# Edits to a nanobody designed against an XRE-family transcriptional regulator

The target is a Selenomonadaceae transcriptional regulator containing an XRE-family HTH domain.

Target sequence, possibly one domain of the protein: MRLTELRKEKKISQKEFSLIFNVAQNTVSQWETGKRSIDTETLKKIADYFMVTTDYLLGLDEIKSRPSHLEISEDDITLLQKIKNLSPDKREIVDTVIKVNNSDKK

Starting nanobody, numbered sequentially rather than by an antibody scheme: QVQLQESGGGLVQAGGSLRLSCAASGSIPSRYNMTWYRQAPGKQREWVATMGSRGFAFYASSVEGRFTLSRDNAKNTVYLQMNSLKPEDTAVYYCNLEDRYSEYWGQGTQVTVSS

This is the structural model for those sequences.
């Protein structure tokens, strides 16, 4: 778990963190040392507050978050799946439309 | 670049209510926290409440139960509903937007609670 790392990155003391999450400071210390488990709902709140994924917070992933200018929605994923399912001649049409429209960018 | 516009401040009697708004415009990040701070004359700036990008709200103990955060994602706007106002809530209220790399501040809106 990366709680200590994230807290120190934001320059928040254990006491300040405890006030934000409405818990005793000793509880924060025990979370950080691993002497107390964190319930699932609190874990979601911590990840939200630090703007990281729960996987990163748990130490299961090395990627904190994606860059803010690179956002891929479920609609984007759906569009990509539709494109992958096109026949080669239909795919060429899509590629041409994209190529023509992108060549107008300055 | 993000611009923040606070609104909804004013003069209200003790026990009354106000709703503050903080509207974000410009190059708004996909994930961000919106935070309200307040500063009374001659005092240090004080954290009031934070709205996370996934909708969790966090409150200072002095306002919990009286103040409520909400947001309208379509308008990139966070609201602070302030109920049961007390004279000690009198301050300039500042909106803050931060992502993991950048932080932006609004100009502030005055809230005055008369006894």
């Amino acid at each position: 778990m990366r709680l200590t790392e994230l807290r120190k990155e934001k320059k928040i003391s254990q006491k300040e963190f405890s006030l934000i999450f409405n818990v005793a400071q000793n509880t924060v210390s025990q979370w950080e040392t691993g002497k107390r488990s964190i319930d699932t709902e609190t874990l979601k709140k911590i990840a939200d507050y630090f703007m990281v994924t729960t996987d990163y917070l748990l130490g299961l992933d090395e990627i904190k978050s994606r860059p803010s200018h690179l956002e891929i929605s479920e609609d984007d994923i759906t569009l990509l799946q539709k494109i992958k399912n096109l026949s080669p001649d239909k795919r060429e049409i899509v590629d041409t439309v994209i190529k023509v429209n992108n060549s107008d960018k300055k | 670049q993000v611009q923040l516009q606070e609104s909804g401040g004013g003069l209200v009697q003790a026990g009354g209510s106000l709703r503050l708004s903080c509207a974000a415009s410009g190059s708004i990040p996909s994930r961000y926290n919106m935070t309200w701070y307040r500063q009374a004359p001659g005092k240090q700036r004080e954290w009031v409440a934070t709205m996370g990008s996934r909708g969790f709200a966090f409150y200072a103990s002095s306002v919990e139960g009286r103040f409520t955060l909400s947001r309208d994602n379509a308008k990139n706007t966070v609201y602070l509903q302030m109920n049961s106002l007390k004279p000690e809530d009198t301050a300039v209220y500042y909106c803050n937007l931060e992502d993991r790399y950048s932080e932006y501040w609004g100009q502030g809106t005055q809230v005055t609670v008369s006894s």

All structures and effects on binding described here are computed predictions, not measurements.

1. The first round combines R31Y in CDR1 with T50V in CDR2, and the modelled interface is essentially unchanged. The binder's R31 only grazes target M51, whereas tyrosine rests against the target's M51, T53 and S65. Valine gives up the contact that binder T50 makes with target Y49, and binder R54 gains contacts with target A47 and a salt bridge to target D48. These gains and losses may cancel, or may all matter little. The starting design remains the incumbent, the best design so far, on which the next edits are made.

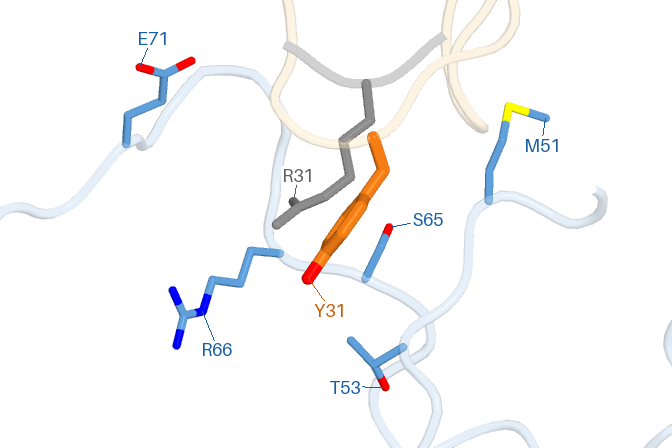
R31Y beside target M51, T53, S65, R66 and E71, with the old side chain in gray, the new one in orange and the target residues in blue. Here and below, any dashes link polar atoms that lie close in one sampled model; the text goes by what most predictions agree on, which may be fewer bonds.

2. S53A/R54S, both in CDR2, gives a poorer predicted binder. Both positions keep their backbone hydrogen bonds to target D48, but alanine lacks the hydroxyl through which S53 also bonds to that residue. The new S54 offers a side-chain hydrogen bond to D48, and binder R31 forms a salt bridge with it. Since the lost bond appears to be replaced, the contacts do not readily explain the decline.

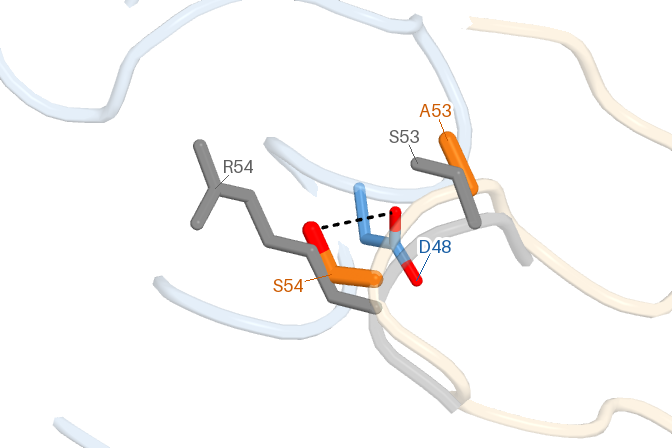
S53A/R54S and target D48.

3. With N33Q/F58W, in CDR1 and CDR2 respectively, the modelled interface deteriorates sharply. In the incumbent, N33 hydrogen-bonds to the backbone of target Y49 and touches target M51, while F58 lies in a largely hydrophobic patch formed by the target's I20, F21, K45 and Y49. The variant cannot be placed reliably on the target. Both edits enlarge a side chain already in contact, so crowding is plausible, although this round cannot assign it to either.

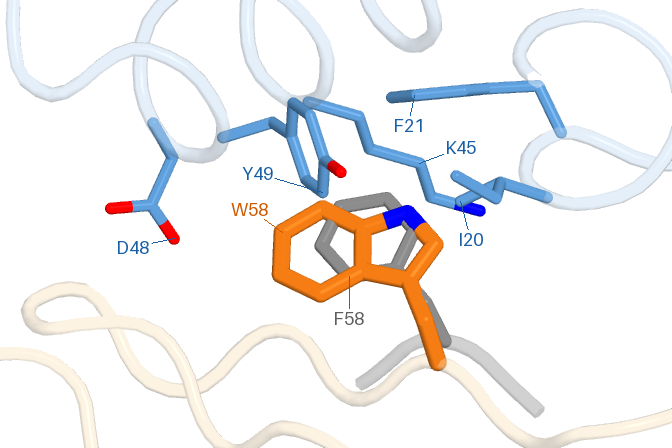
F58W among target I20, F21, K45, D48 and Y49.

4. The CDR2 pair S53R/F56D is a far poorer predicted binder, with no dependable bound arrangement. Arginine replaces the small hydroxyl side chain that bonds to target D48. Aspartate replaces a ring that lies along the target's helical K44, K45 and D48. An acid might seem suited to the lysines, but it would also sit near the D48 carboxylate and offer little nonpolar surface. Either edit could be responsible.

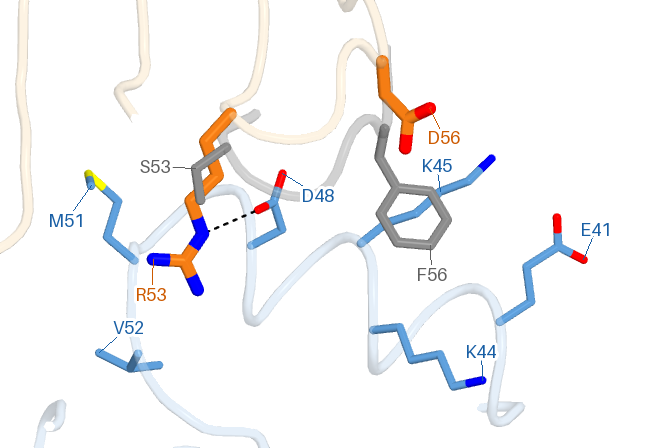
S53R/F56D with target E41, K44, K45, D48, M51 and V52.

5. S30A in CDR1 is tried with G52N in CDR2, and the modelled interface deteriorates greatly. Binder S30 has no persistent contact with the target, and binder G52 only brushes target D48, yet the variant has no credible placement. Suspicion falls more naturally on position 52, where an amide side chain must find room beside the CDR2 segment that holds D48, but the two edits are not separated here.

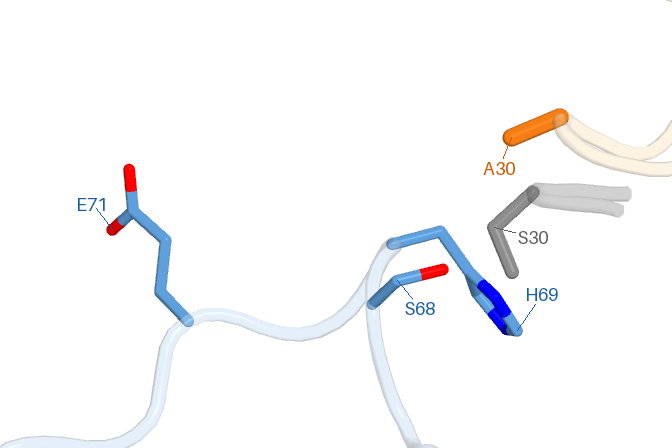
S30A near target S68, H69 and E71.

6. G52D alone yields a much poorer predicted binder. Its position on the target is uncertain, so no new contacts can be read. Glycine at this site lies at the edge of target D48, and aspartate would bring both bulk and a like charge towards it. The neutral asparagine of round 5 accompanies a similar result, which suggests that size may matter as well as charge. A residue with hardly any contact can evidently still be constrained.

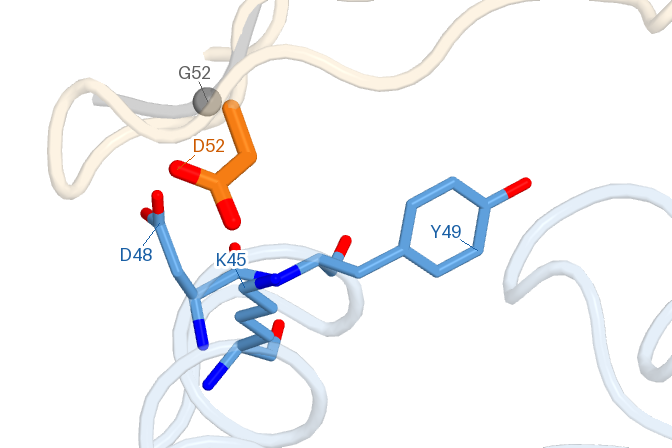
G52D, laid onto the earlier design's pose, with target K45, D48 and Y49.

7. F56L/F58L replaces both CDR2 phenylalanines, and predicted binding stays about level. L56 still lies against target K44, K45 and D48 and keeps its backbone hydrogen bond to D48, while L58 retains target I20, F21, K45 and Y49. Elsewhere, binder S53 adds a hydrogen bond to the D48 backbone and binder R100 comes against target K64. Aromatic rings therefore seem dispensable when leucine covers the same surfaces. The edits bring no advantage and are not carried forward.

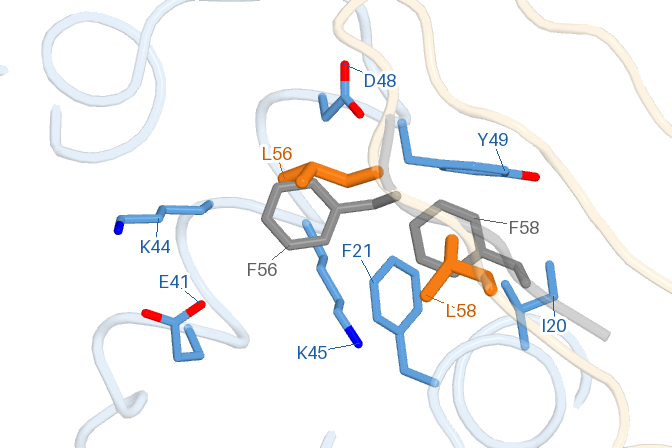
F56L/F58L with target I20, F21, K44, K45, D48 and Y49.

8. After G55S/E98L, in CDR2 and CDR3, the modelled interface deteriorates severely, leaving no trustworthy complex. The incumbent's E98 forms a salt bridge with target K10, which leucine cannot reproduce. Its G55 makes only marginal contact with target D48, but glycine permits backbone conformations that are costly for other residues. The lost charge pair, a distorted CDR2 or both could account for the result.

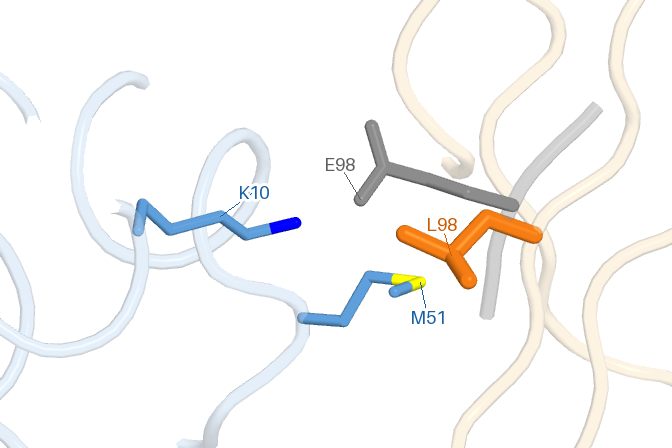
E98L beside target K10 and M51.

9. S53Y/R100T, again in CDR2 and CDR3, is a poorer predicted binder than the incumbent. Y53 keeps the backbone hydrogen bond to target D48 and reaches target M51, but loses the side-chain bond that serine makes. Binder R100 forms a salt bridge with target E9, hydrogen-bonds to the backbone of target F50 and leans on M51, whereas threonine merely skims the target's M51 and S65. Removing the arginine also removes a like charge near target K64, but any relief seems too small to offset the losses at the two positions.

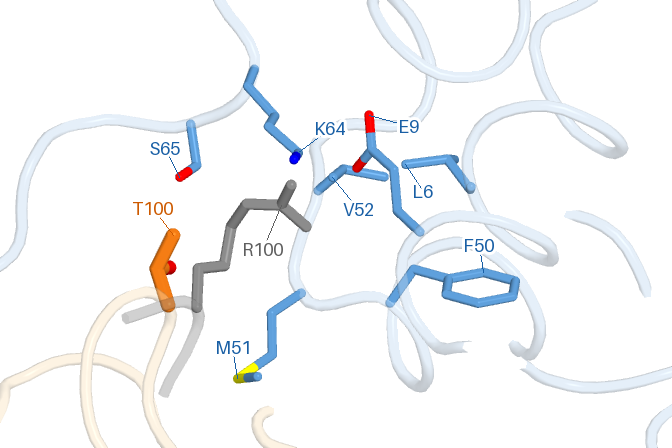
R100T with target L6, E9, F50, M51, V52, K64 and S65.

10. The single CDR2 edit F56R makes the nanobody a far poorer predicted binder. Phenylalanine here lies against target K44, K45 and D48, and with arginine the nanobody finds no convincing position. Although arginine could in principle pair with D48, it would also bring a positive charge up to both lysines. Repulsion, together with the loss of a nonpolar face against their aliphatic stems, is a reasonable inference.

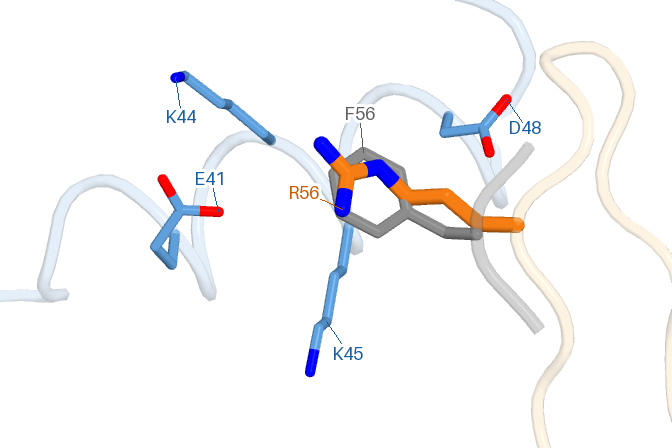
F56R next to target E41, K44, K45 and D48.

11. Y101R is made alone in CDR3, and the modelled interface improves. Neither the tyrosine nor the arginine is in sustained contact with the target, so the contacts do not explain the gain. An influence on loop conformation or overall charge is possible but unproven. The Y101R variant becomes the incumbent.

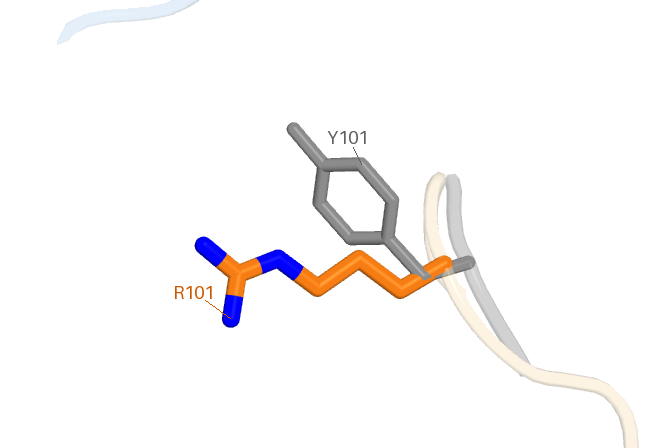
Y101R, with no target residue close enough to be drawn.

12. R31L/T50D, in CDR1 and CDR2, produces a much poorer predicted binder that cannot be positioned with any certainty. In the incumbent, R31 has only glancing contact with target M51, S65, R66 and P67, while T50 sits against target Y49. The valine of round 1 loses that contact with no net harm, so its loss alone is an unlikely cause. Partly burying a carboxylate beside Y49 may be costly, although a contribution from R31L cannot be excluded.

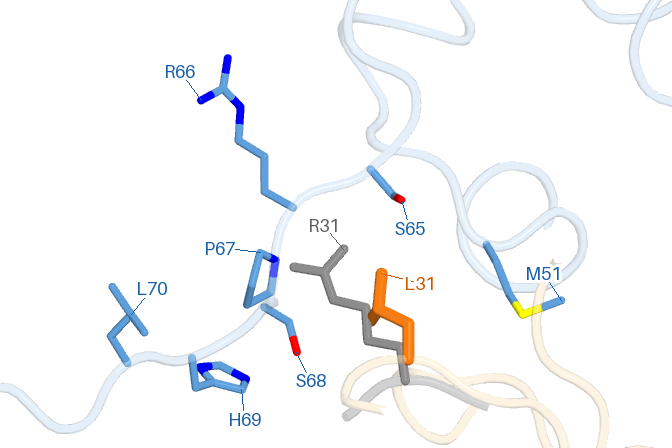
R31L near target M51 and the stretch from S65 to L70.

13. Under N33H/G52R, also in CDR1 and CDR2, the modelled interface deteriorates drastically, and no reliable binding geometry emerges. Histidine may be unable to reproduce the hydrogen bond from binder N33 to the backbone of target Y49. Arginine at position 52 is opposite in charge to target D48 but very large for a site occupied by glycine. The result is consistent with the size limit suggested by rounds 5 and 6, without isolating it.

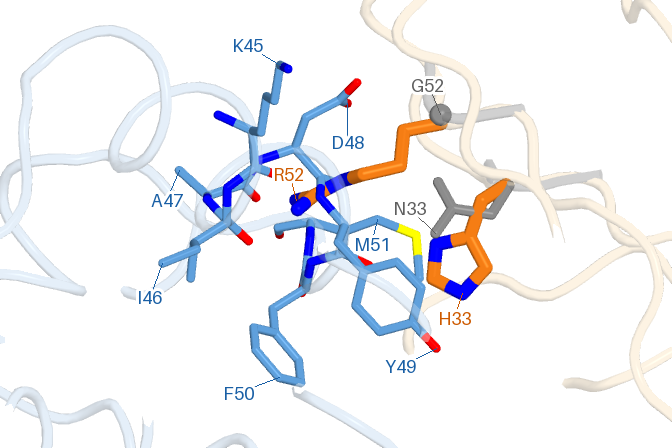
N33H/G52R, laid onto the earlier design's pose, with target residues K45 to M51.

14. G52A/R54Q, within CDR2, gives a better predicted binder. Alanine settles against target D48, which glycine only brushes, and Q54 preserves both the backbone hydrogen bond and the close contact that arginine has with D48. Binder G55 gains a backbone hydrogen bond to the same aspartate, while binder T50 loses its contact with target Y49. A methyl group may fill a space too small for the larger residues tried at position 52, though the credit cannot be divided between the edits. Both join Y101R in the incumbent.

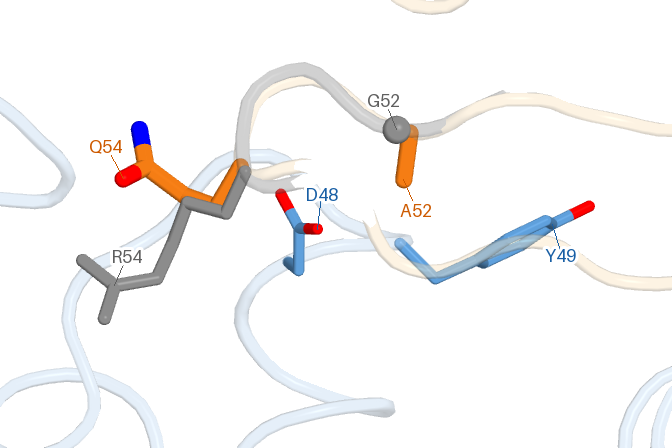
G52A/R54Q with target D48 and Y49.

15. F58W is now tested by itself, and the modelled interface deteriorates by a large margin. Tryptophan touches the same target residues as phenylalanine, namely I20, F21, K45 and Y49, but binder G55 and F56 lose their backbone hydrogen bonds to target D48. The larger ring probably displaces the neighbouring part of CDR2. An edit can thus keep its own contacts while disturbing others, and this one may also contribute to the result of round 3.

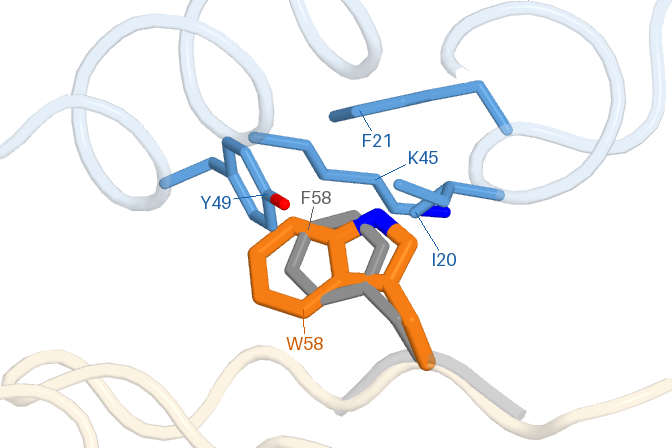
F58W against target I20, F21, K45 and Y49.

16. With R31M in CDR1 and F56H in CDR2, the modelled interface improves. Methionine lies against M51 in a target loop, where arginine makes only light contact. Histidine keeps the contacts with target K44, K45 and D48 and the backbone hydrogen bond to D48, and adds a side-chain hydrogen bond to that aspartate. A mostly neutral ring that can donate a hydrogen bond seems well matched to this surface, although the methionine may equally contribute. Both edits are carried forward.

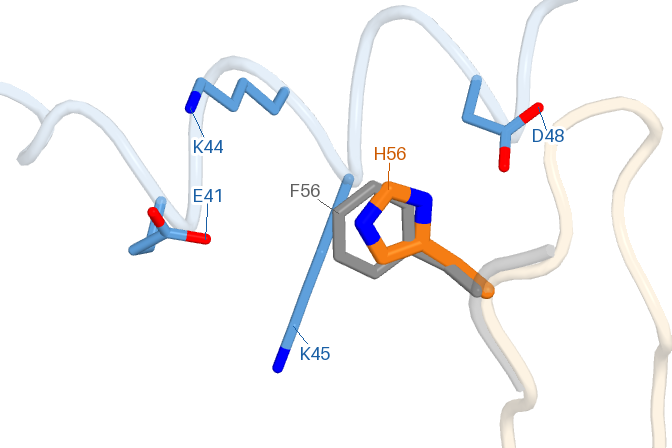
F56H beside target E41, K44, K45 and D48.

17. The CDR2 edits S53T/F58I result in a poorer predicted binder. Threonine keeps the backbone hydrogen bond to target D48 that serine makes in the incumbent. Isoleucine still meets target I20, F21 and Y49 but no longer reaches K45, which the leucine of round 7 does. Its branching near the backbone may cover the patch less well, though the added methyl group of threonine could also be unfavourable. Neither edit is kept.

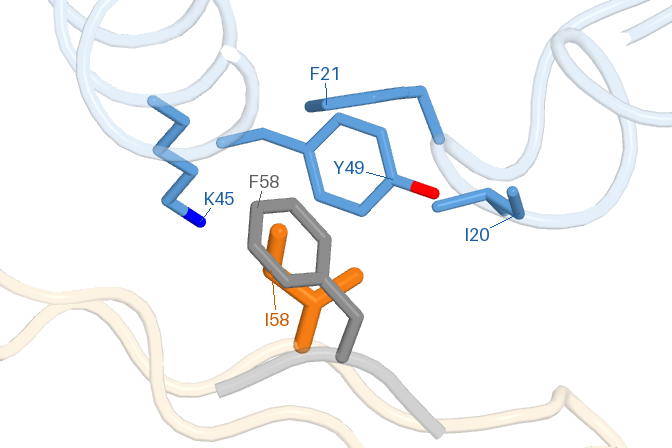
F58I with target I20, F21, K45 and Y49.

The best design overall is that of round 16, R31M/G52A/R54Q/F56H/Y101R. It is a far better predicted binder than the starting nanobody, and its interface is modelled with confidence.

Final sequence: QVQLQESGGGLVQAGGSLRLSCAASGSIPSMYNMTWYRQAPGKQREWVATMASQGHAFYASSVEGRFTLSRDNAKNTVYLQMNSLKPEDTAVYYCNLEDRRSEYWGQGTQVTVSS

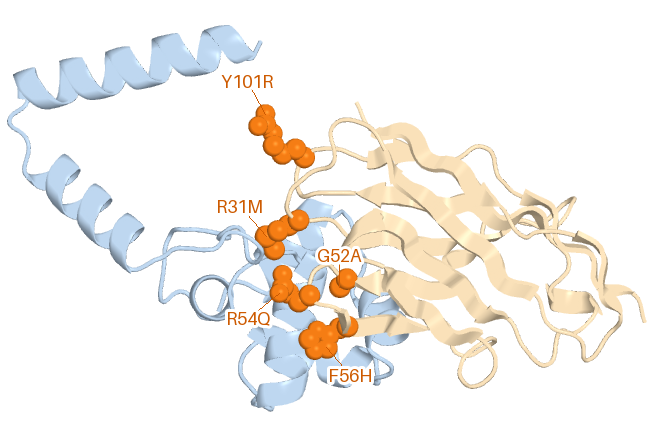
The whole final complex, with the target in pale blue, the binder in pale orange and the side chains that differ from the start as orange spheres.

Against this target, the predictions favour a CDR2 that closes around target D48, with hydrogen bonds from the backbone of binder positions 53 to 56. Position 52 appears to need a very small residue, alanine or glycine, and the best design follows it with serine, glutamine and glycine. Position 56 suits a largely uncharged side chain lying along target K44 and K45: phenylalanine and leucine both serve, and histidine also bonds to D48. Position 58 suits phenylalanine or leucine against target I20, F21, K45 and Y49, with the binder's framework W47 also covering I20.

Around this centre, the favoured design keeps N33 bonded to the backbone of target Y49, and E98 and R100 paired with target K10 and E9 respectively. These binder residues are edited only in combinations, so their individual importance is inferred. It also places M31 against target M51 and carries R101, whose benefit is unexplained.

The predictions most clearly disfavour aspartate at binder position 52, arginine at 56 and tryptophan at 58, each tested alone. Paired edits cast further doubt on asparagine or arginine at 52, aspartate at 50 or 56, isoleucine at 58, and replacements for N33, S53, G55, E98 or R100.